The starting design was a 113-residue nanobody modelled against a bacterial MoaD/ThiS family protein. It sat across a largely helical surface and the adjoining loops, using all three complementarity-determining regions (CDRs) and part of its framework.

Target sequence: MDPGTHITVQVPGPLRAYCAGARELSVSAANVQAALLDLERRYPTLYAGVCHETGAVRRHINLFVNSNNVRDLQGVDTPLAPGDVLIILPSVSGG

Starting nanobody: QVQLVESGGGLVQPGRSLRLSCAASGYTLSDEAVAWYRQAPGKQRELVASITSRGLTQYADSVKGRFTISRDNGKNTVYLQMNSLKPEDTAVYYCNVVMYEYWGQGTQVTVSS

Predicted complex (target, then binder):
């Protein structure tokens, strides 16, 4: 892991209450899994809205790295480069 | 269908205690983070406390040291112990599964002389 890899996490509205209202968080992480573990340490309830306690991403949550869904990449092993944006997006409720 | 039922509210004097319950049916809470919110008339709903499936808790600054959230997975229930109640705590209290849109009708808490 390269602890100097700084990326931005964009937090969806429903989760912002769990990180003091922040829309974005600065995270140092070399891959998506490391970014999620950093969130678990700092904001455990935010993390719980994204992942099960097993570490698996919840079915109704989409994670994007620079516009690509991680399901189309390496999942939580997807590498992150400096300046990357990790976007957390819930599935839209059906209407 | 998932239902969340809040209970335990009431009218109490300042300084007293209440314990709220959030019981779920049609859904197992044991893998979920659950939060308590409150909404006073004319105000936005605000986060009060949350608890993860591992038992990690967070609290709003206005309730730290007075409120305690807990869970009993065997009863599929989450609790909010509210001590040292103040008139400012008057609101309808709701529980919610984090990131889901499952809301109940809430339970009224009124703290008044």
């Amino acid at each position: 892991m390269d602890p100097g890899t700084h990326i931005t996490v964009q937090v969806p509205g429903p989760l912002r209450a769990y990180c003091a209202g922040a829309r974005e968080l600065s995270v140092s992480a070399a891959n998506v899994q490391a970014a999620l573990l950093d969130l678990e340490r700092r904001y455990p309830t935010l993390y719980a809205g994204v992942c099960h306690e097993t570490g698996a991403v919840r079915r109704h949550i989409n994670l994007f790295v620079n516009s690509n869904n991680v399901r189309d990449l390496q999942g939580v092993d997807t590498p992150l480069a400096p300046g990357d944006v990790l976007i957390i997006l819930p599935s839209v409720s059906g209407g | 269908q998932v239902q969340l039922v809040e209970s335990g509210g009431g009218l109490v004097q300042p300084g007293r205690s209440l314990r709220l319950s959030c019981a779920a049916s049609g859904y197992t809470l044991s893998d979920e983070a659950v939060a308590w919110y409150r909404q006073a008339p004319g105000k936005q709903r605000e986060l009060v406390a949350s608890i993860t499936s591992r038992g990690l808790t967070q609290y709003a600054d206005s309730v730290k040291g007075r409120f305690t959230i807990s869970r009993d997975n065997g009863k599929n229930t989450v609790y909010l112990q509210m001590n040292s109640l103040k008139p400012e705590d008057t609101a309808v209290y709701y529980c919610n599964v984090v990131m889901y849109e499952y809301w109940g009708q809430g339970t009224q808490v009124t703290v008044s002389s």

All structures and binding effects described here were computed predictions, and none was measured. Residues are numbered sequentially along each chain, without an antibody numbering scheme.

The target's Tyr18 lay against the binder's Ala35, Leu47 and Val98 and hydrogen-bonded to framework Tyr37. CDR2 covered the target's Pro44, Thr45 and Ala48 and reached its acidic Glu40 and Glu53. CDR1 made polar contacts with the target's His52 and Arg58, while Met99 of CDR3 rested on the target's Leu15, Gly49 and Pro90. Each new design was made from the incumbent, the best design up to that point, and compared with it.

With asparagine in place of Asp31 and histidine in place of Tyr100, the first design was expected to bind about as well as the start, which remained the incumbent. Asn31 removed a negative charge near the target's Glu53 but lost the hydrogen bonds to its His52 and Arg58 backbone. Position 100 left the target's His60, while the binder's Gln58 gained a hydrogen bond to the backbone of target Tyr18. Gains and losses may have cancelled.

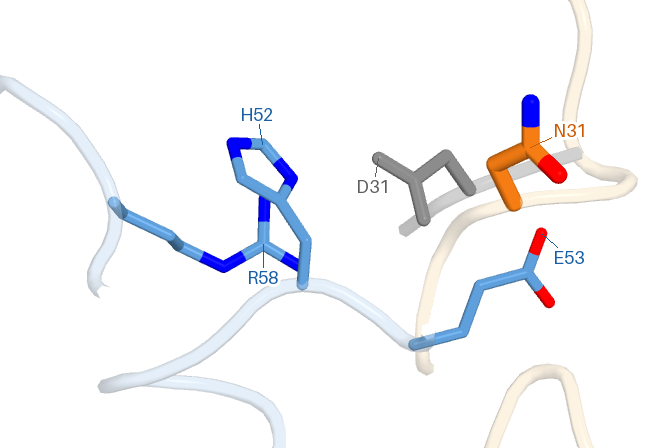
Asparagine (orange) in place of Asp31 (gray), with the target's His52, Glu53 and Arg58 (blue). The close-ups each come from a single predicted structure, whose polar contacts are dashed; some don't hold up in repeat predictions, and the text doesn't count them.

Tryptophan in place of Arg54 in CDR2 was expected to give a weaker binder. Arginine had formed a salt bridge with the target's Glu40 and a hydrogen bond to its Glu53 backbone. The design could not be placed reliably, so it was unclear whether the neutral ring offered anything in return in this sequence.

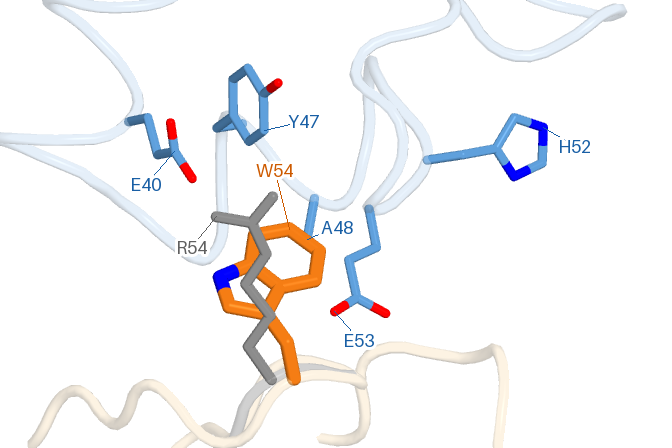
Tryptophan in place of Arg54, with the target's Glu40, Tyr47, Ala48 and Glu53.

A design carrying asparagine in place of Ser53 and serine in place of Leu56 was predicted to bind more weakly. In CDR2, Ser53 had hydrogen-bonded to the target's Glu53, and Leu56 had covered its Pro44. Either contact might have suffered, but no dependable pose emerged to show which.

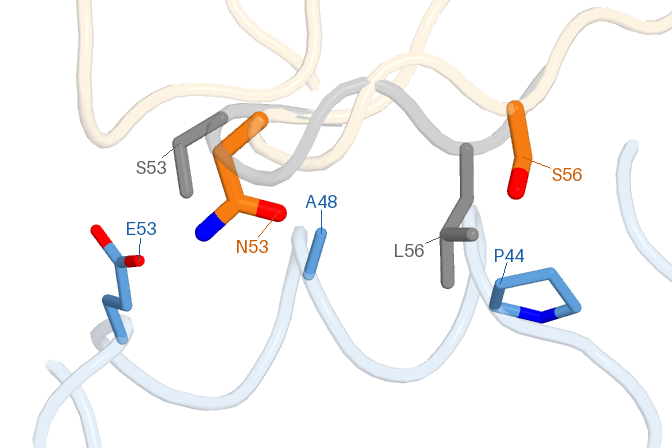
Asparagine in place of Ser53 and serine in place of Leu56, with the target's Pro44, Ala48 and Glu53.

Methionine in place of Ala33, together with tyrosine in place of Leu56, lowered the expected binding strength. Ala33 in CDR1 had only grazed the target's Thr45 and Ala48, near the leucine's contact with Pro44. Larger side chains may have crowded this helix, although their placement was uncertain.

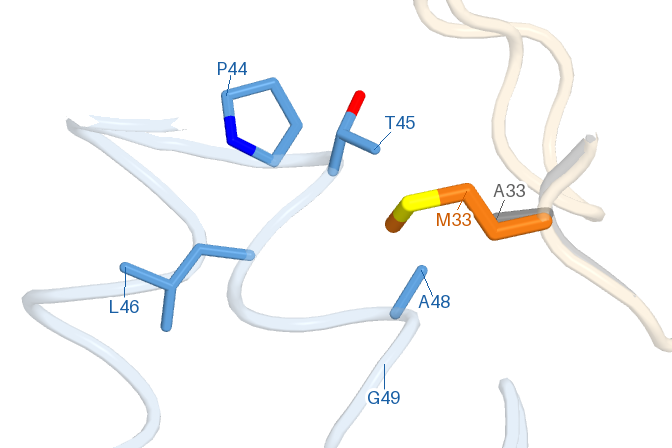
Methionine in place of Ala33, laid onto the incumbent's pose beside the target's Pro44, Thr45 and Ala48.

With isoleucine in place of Leu56, the nanobody was expected to be a weaker binder. Isoleucine is similarly hydrophobic but branches closer to the backbone, suggesting that shape mattered against the target's Pro44. The modelled complex was too uncertain to confirm this.

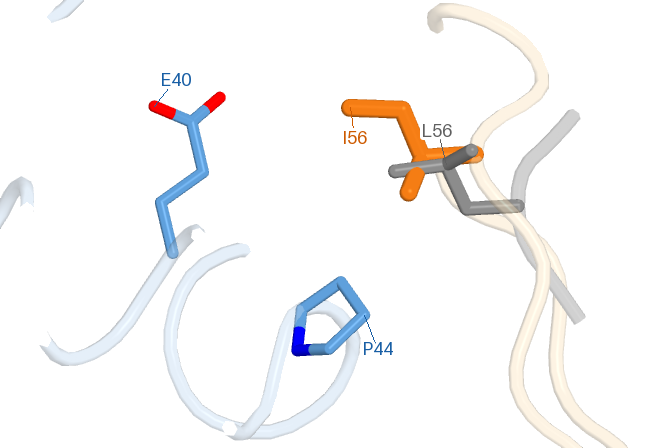
Isoleucine in place of Leu56, with the target's Glu40 and Pro44.

Lysine in place of Ser53 weakened predicted binding. A positive charge could in principle complement the target's Glu53, but the design found no convincing orientation. Lysine may have been too long to reproduce serine's hydrogen bond to that residue.

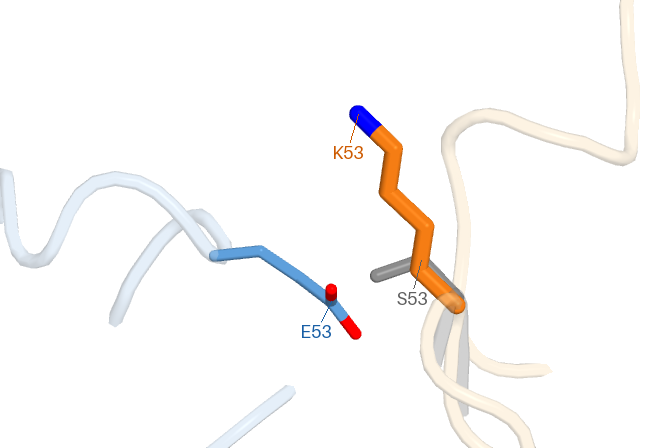
Lysine in place of Ser53, with the target's Glu53.

The design with tyrosine in place of Ala33 was expected to be a weaker binder. Alanine's faint contact with the target's Thr45 and Ala48 did not necessarily mean there was room for a ring. Without a trustworthy pose, crowding remained an inference.

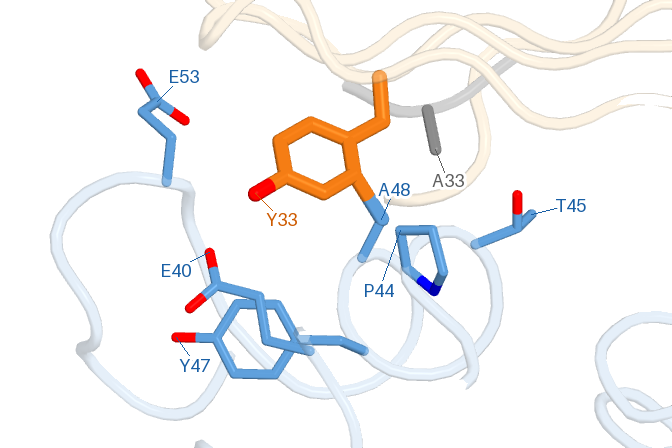
Tyrosine in place of Ala33, with the target's Pro44, Thr45, Tyr47 and Ala48.

For tyrosine in place of Val98 in CDR3, the prediction was weaker binding. The compact valine had lain against the target's Tyr18, and a long aromatic side chain may not have fitted that space. How the design would sit was unresolved.

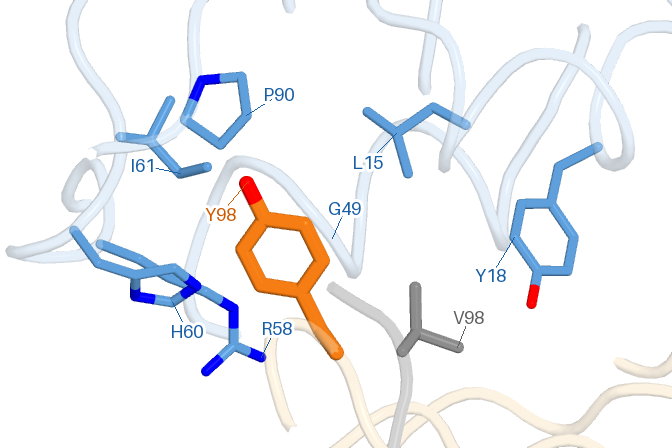
Tyrosine in place of Val98, laid onto the incumbent's pose among the target's Leu15, Tyr18 and Gly49.

Glutamine in place of Thr52 and methionine in place of Leu56 were together expected to make a weaker binder. Both original residues had touched the target's Pro44, with Thr52 also reaching its Ala48. Longer, flexible side chains may have fitted less snugly, but the pose was doubtful and their effects could not be separated.

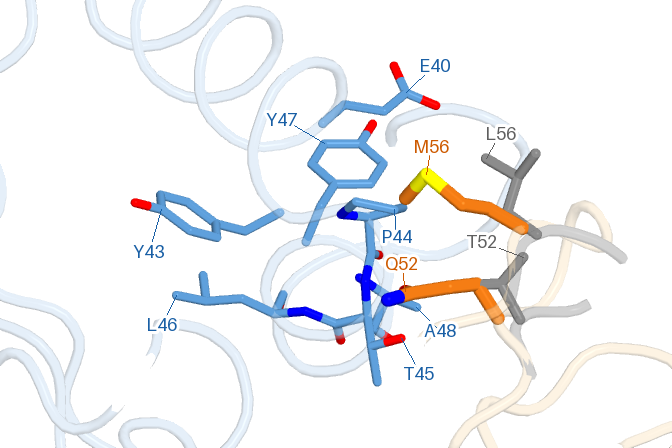
Glutamine in place of Thr52 and methionine in place of Leu56, laid onto the incumbent's pose near the target's Pro44, Thr45 and Ala48.

With arginine in place of Leu56 and glutamate in place of Gln58, the design was expected to be a stronger binder and became the incumbent. Arg56 kept the packing on the target's Pro44, as arginine's long carbon chain allows. Glu58 joined it there and preserved the hydrogen bonds to the side chain and backbone of target Thr45. Elsewhere, the binder's Met99 reached target Ile61, while Ser53 lost its bond to target Glu53. Fuller coverage of the proline may have helped, though neither replacement could be credited alone.

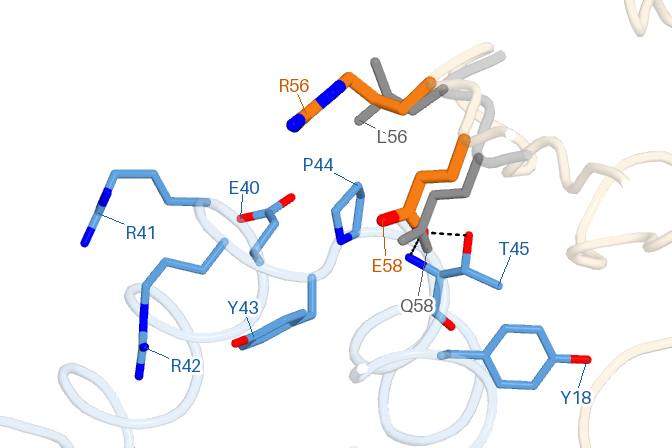
Arginine in place of Leu56 and glutamate in place of Gln58, with the target's Arg41, Pro44 and Thr45.

Histidine in place of both Ser50 and Arg54 was expected to yield a much weaker binder. Ser50 had fitted against the target's Thr45 and hydrogen-bonded to it, while Arg54 had paired with its Glu40. Histidine is bulkier than serine and, unlike arginine, mostly neutral, so either site could have suffered. No reliable complex was obtained.

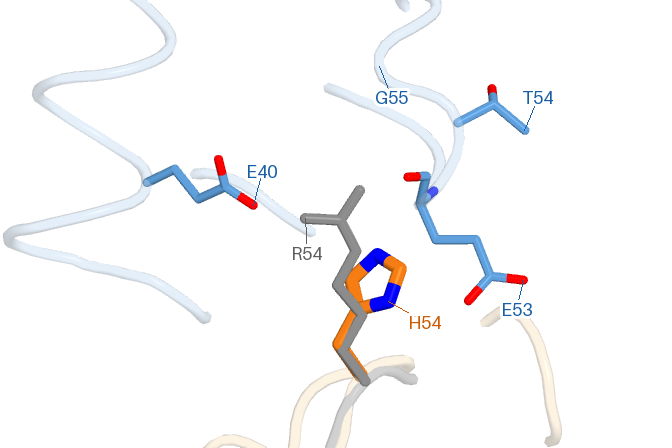
Histidine in place of Arg54, laid onto the incumbent's pose beside the target's Glu40 and Glu53.

Isoleucine in place of Val98 sharply reduced predicted binding. The addition of a single methylene group left the nanobody without a well-defined position, suggesting that valine's fit against the target's Tyr18 had little slack.

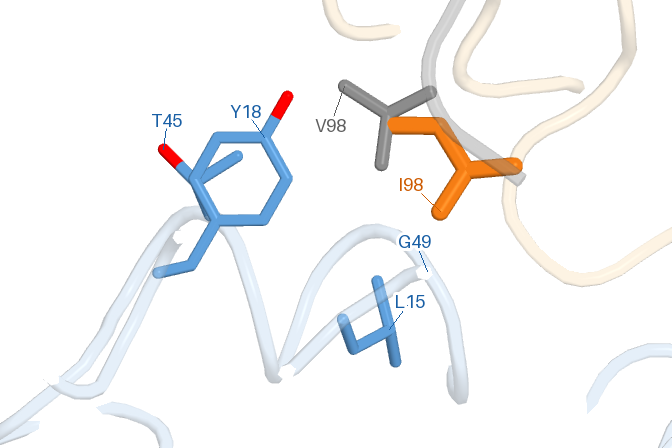
Isoleucine in place of Val98, with the target's Leu15, Tyr18, Thr45 and Gly49.

A design with proline in place of Arg56 and glycine in place of Met99 was expected to be a far weaker binder. Glycine removed the side chain that had lain on the target's Leu15, Gly49, Ile61 and Pro90, and proline may have distorted CDR2 at target Pro44. The uncertain structure did not distinguish these causes.

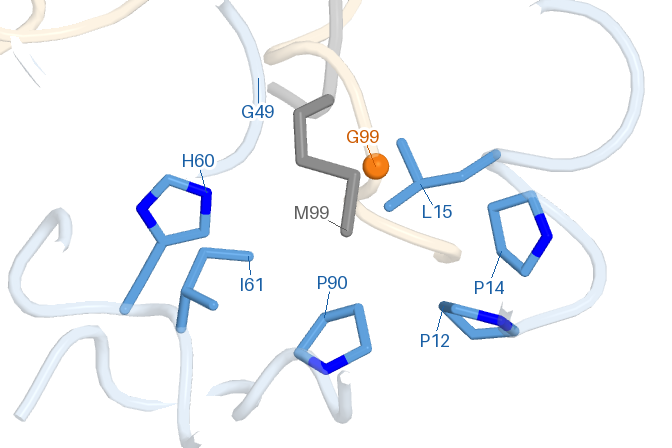
Glycine in place of Met99, with the target's Leu15, Gly49, Ile61 and Pro90.

Tryptophan in place of Arg54, now alongside Arg56 and Glu58, was expected to give a much stronger binder and was carried forward. The salt bridge gave way to broad packing of the ring against the target's Glu40, Tyr47, Ala48 and Glu53. The binder's Asp31 no longer lay close to the like-charged target Glu53, and Glu101 met target Gly94, although Leu47 lost contact with target Ala17 and Met99 with target Gly49. The same replacement had weakened predicted binding in the starting design, so its value depended on the replacements at 56 and 58. Perhaps these steadied CDR2, or Arg56 supplied the positive charge that position 54 gave up.

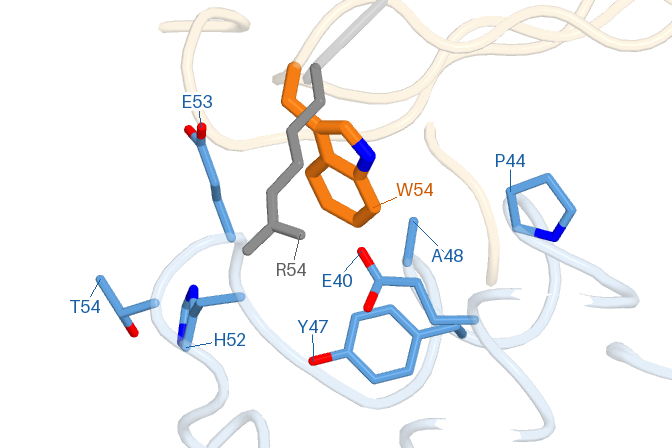
Tryptophan in place of Arg54, with the target's Glu40, Pro44, Tyr47, Ala48 and Glu53.

With isoleucine in place of Leu29 and aspartate in place of Glu32, the nanobody was expected to be a stronger binder and took over as incumbent. Position 29 had no lasting target contact before or after, and the shorter Asp32 kept the salt bridge to target Arg58. The binder's Ala35, Leu47 and Met99 regained the target's Tyr18, Ala17 and Gly49, respectively, while contacts with its Glu40, Pro14 and Gly94 lapsed. These exchanges did not clearly explain the gain.

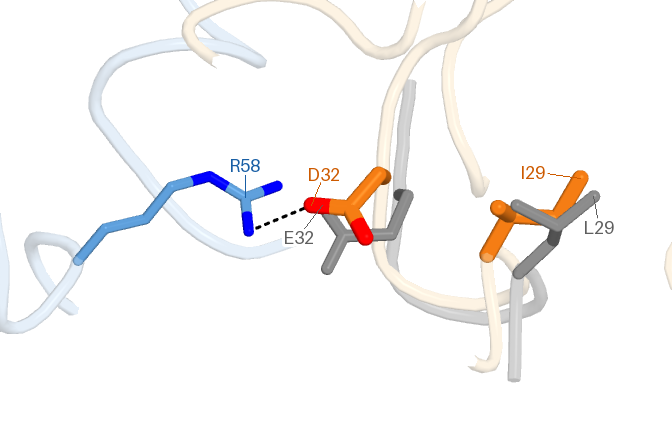
Isoleucine in place of Leu29 and aspartate in place of Glu32, with the target's Arg58.

Alanine in place of Trp54, combined with phenylalanine in place of Val98, was predicted to weaken binding greatly. One removed the ring covering the target's Tyr47, Ala48 and Glu53, and the other added bulk beside its Tyr18. Both were plausible causes, but the design could not be positioned with confidence.

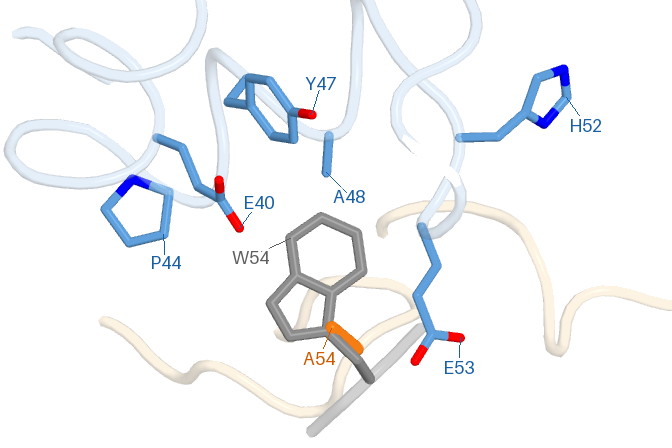
Alanine in place of Trp54, laid onto the incumbent's pose near the target's Tyr47, Ala48 and Glu53.

Glycine in place of Ala35 was expected to make a weaker binder. Losing the methyl group ended this position's packing on the target's Tyr18, and Leu47 slipped away from target Ala17. Renewed contacts of Trp54 with target Glu40 and Met99 with target Pro14 apparently did not compensate.

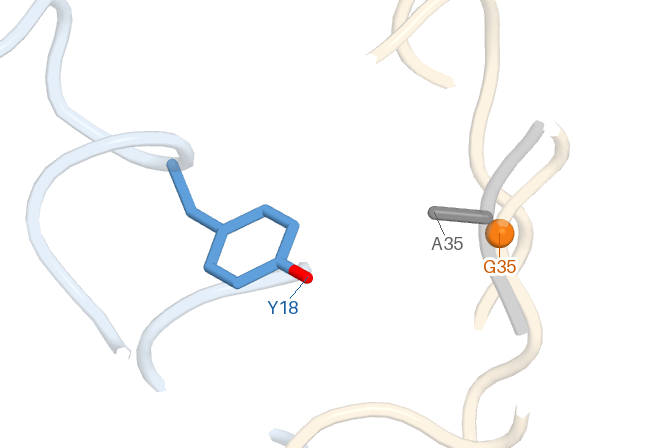
Glycine in place of Ala35, with the target's Tyr18.

The best design overall therefore differed from the start by Ile29, Asp32, Trp54, Arg56 and Glu58. It was expected to be a much stronger binder than the starting nanobody, although its interface was predicted with only moderate confidence.

Final nanobody: QVQLVESGGGLVQPGRSLRLSCAASGYTISDDAVAWYRQAPGKQRELVASITSWGRTEYADSVKGRFTISRDNGKNTVYLQMNSLKPEDTAVYYCNVVMYEYWGQGTQVTVSS

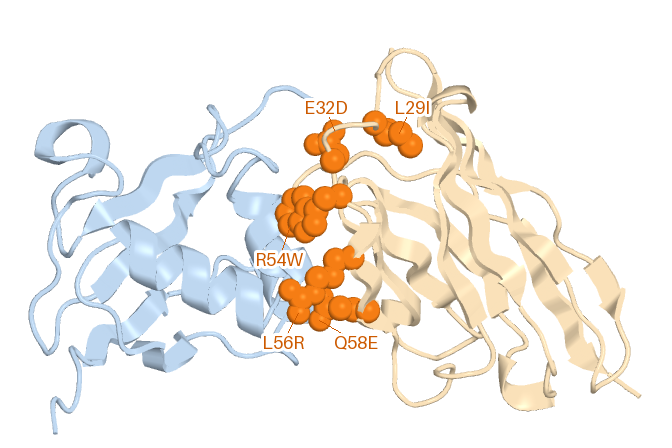
The final complex, with the target pale blue, the binder pale orange and the side chains that differ from the start as orange spheres.

Against this target, the predictions favored a close fit around its Tyr18, supplied by the binder's Ala35, Leu47 and Val98 and a hydrogen bond from Tyr37, with the hydrophobic Met99 lying on target Leu15 and Pro90. In CDR2 they favored small hydroxyl-bearing residues at 50 and 52, and Arg56 with Glu58, which packed on target Pro44 and hydrogen-bonded to the nearby backbone. Tryptophan at 54 was preferred only once that pair was present. In CDR1, an acidic residue at 32 consistently paired with target Arg58.

The predictions disfavored enlarging Ala33 or Val98, trimming Ala35 to glycine, and placing lysine at 53 or isoleucine at 56. Removing the large side chain of Trp54 or Met99 also appeared costly, although each was tested only alongside another replacement.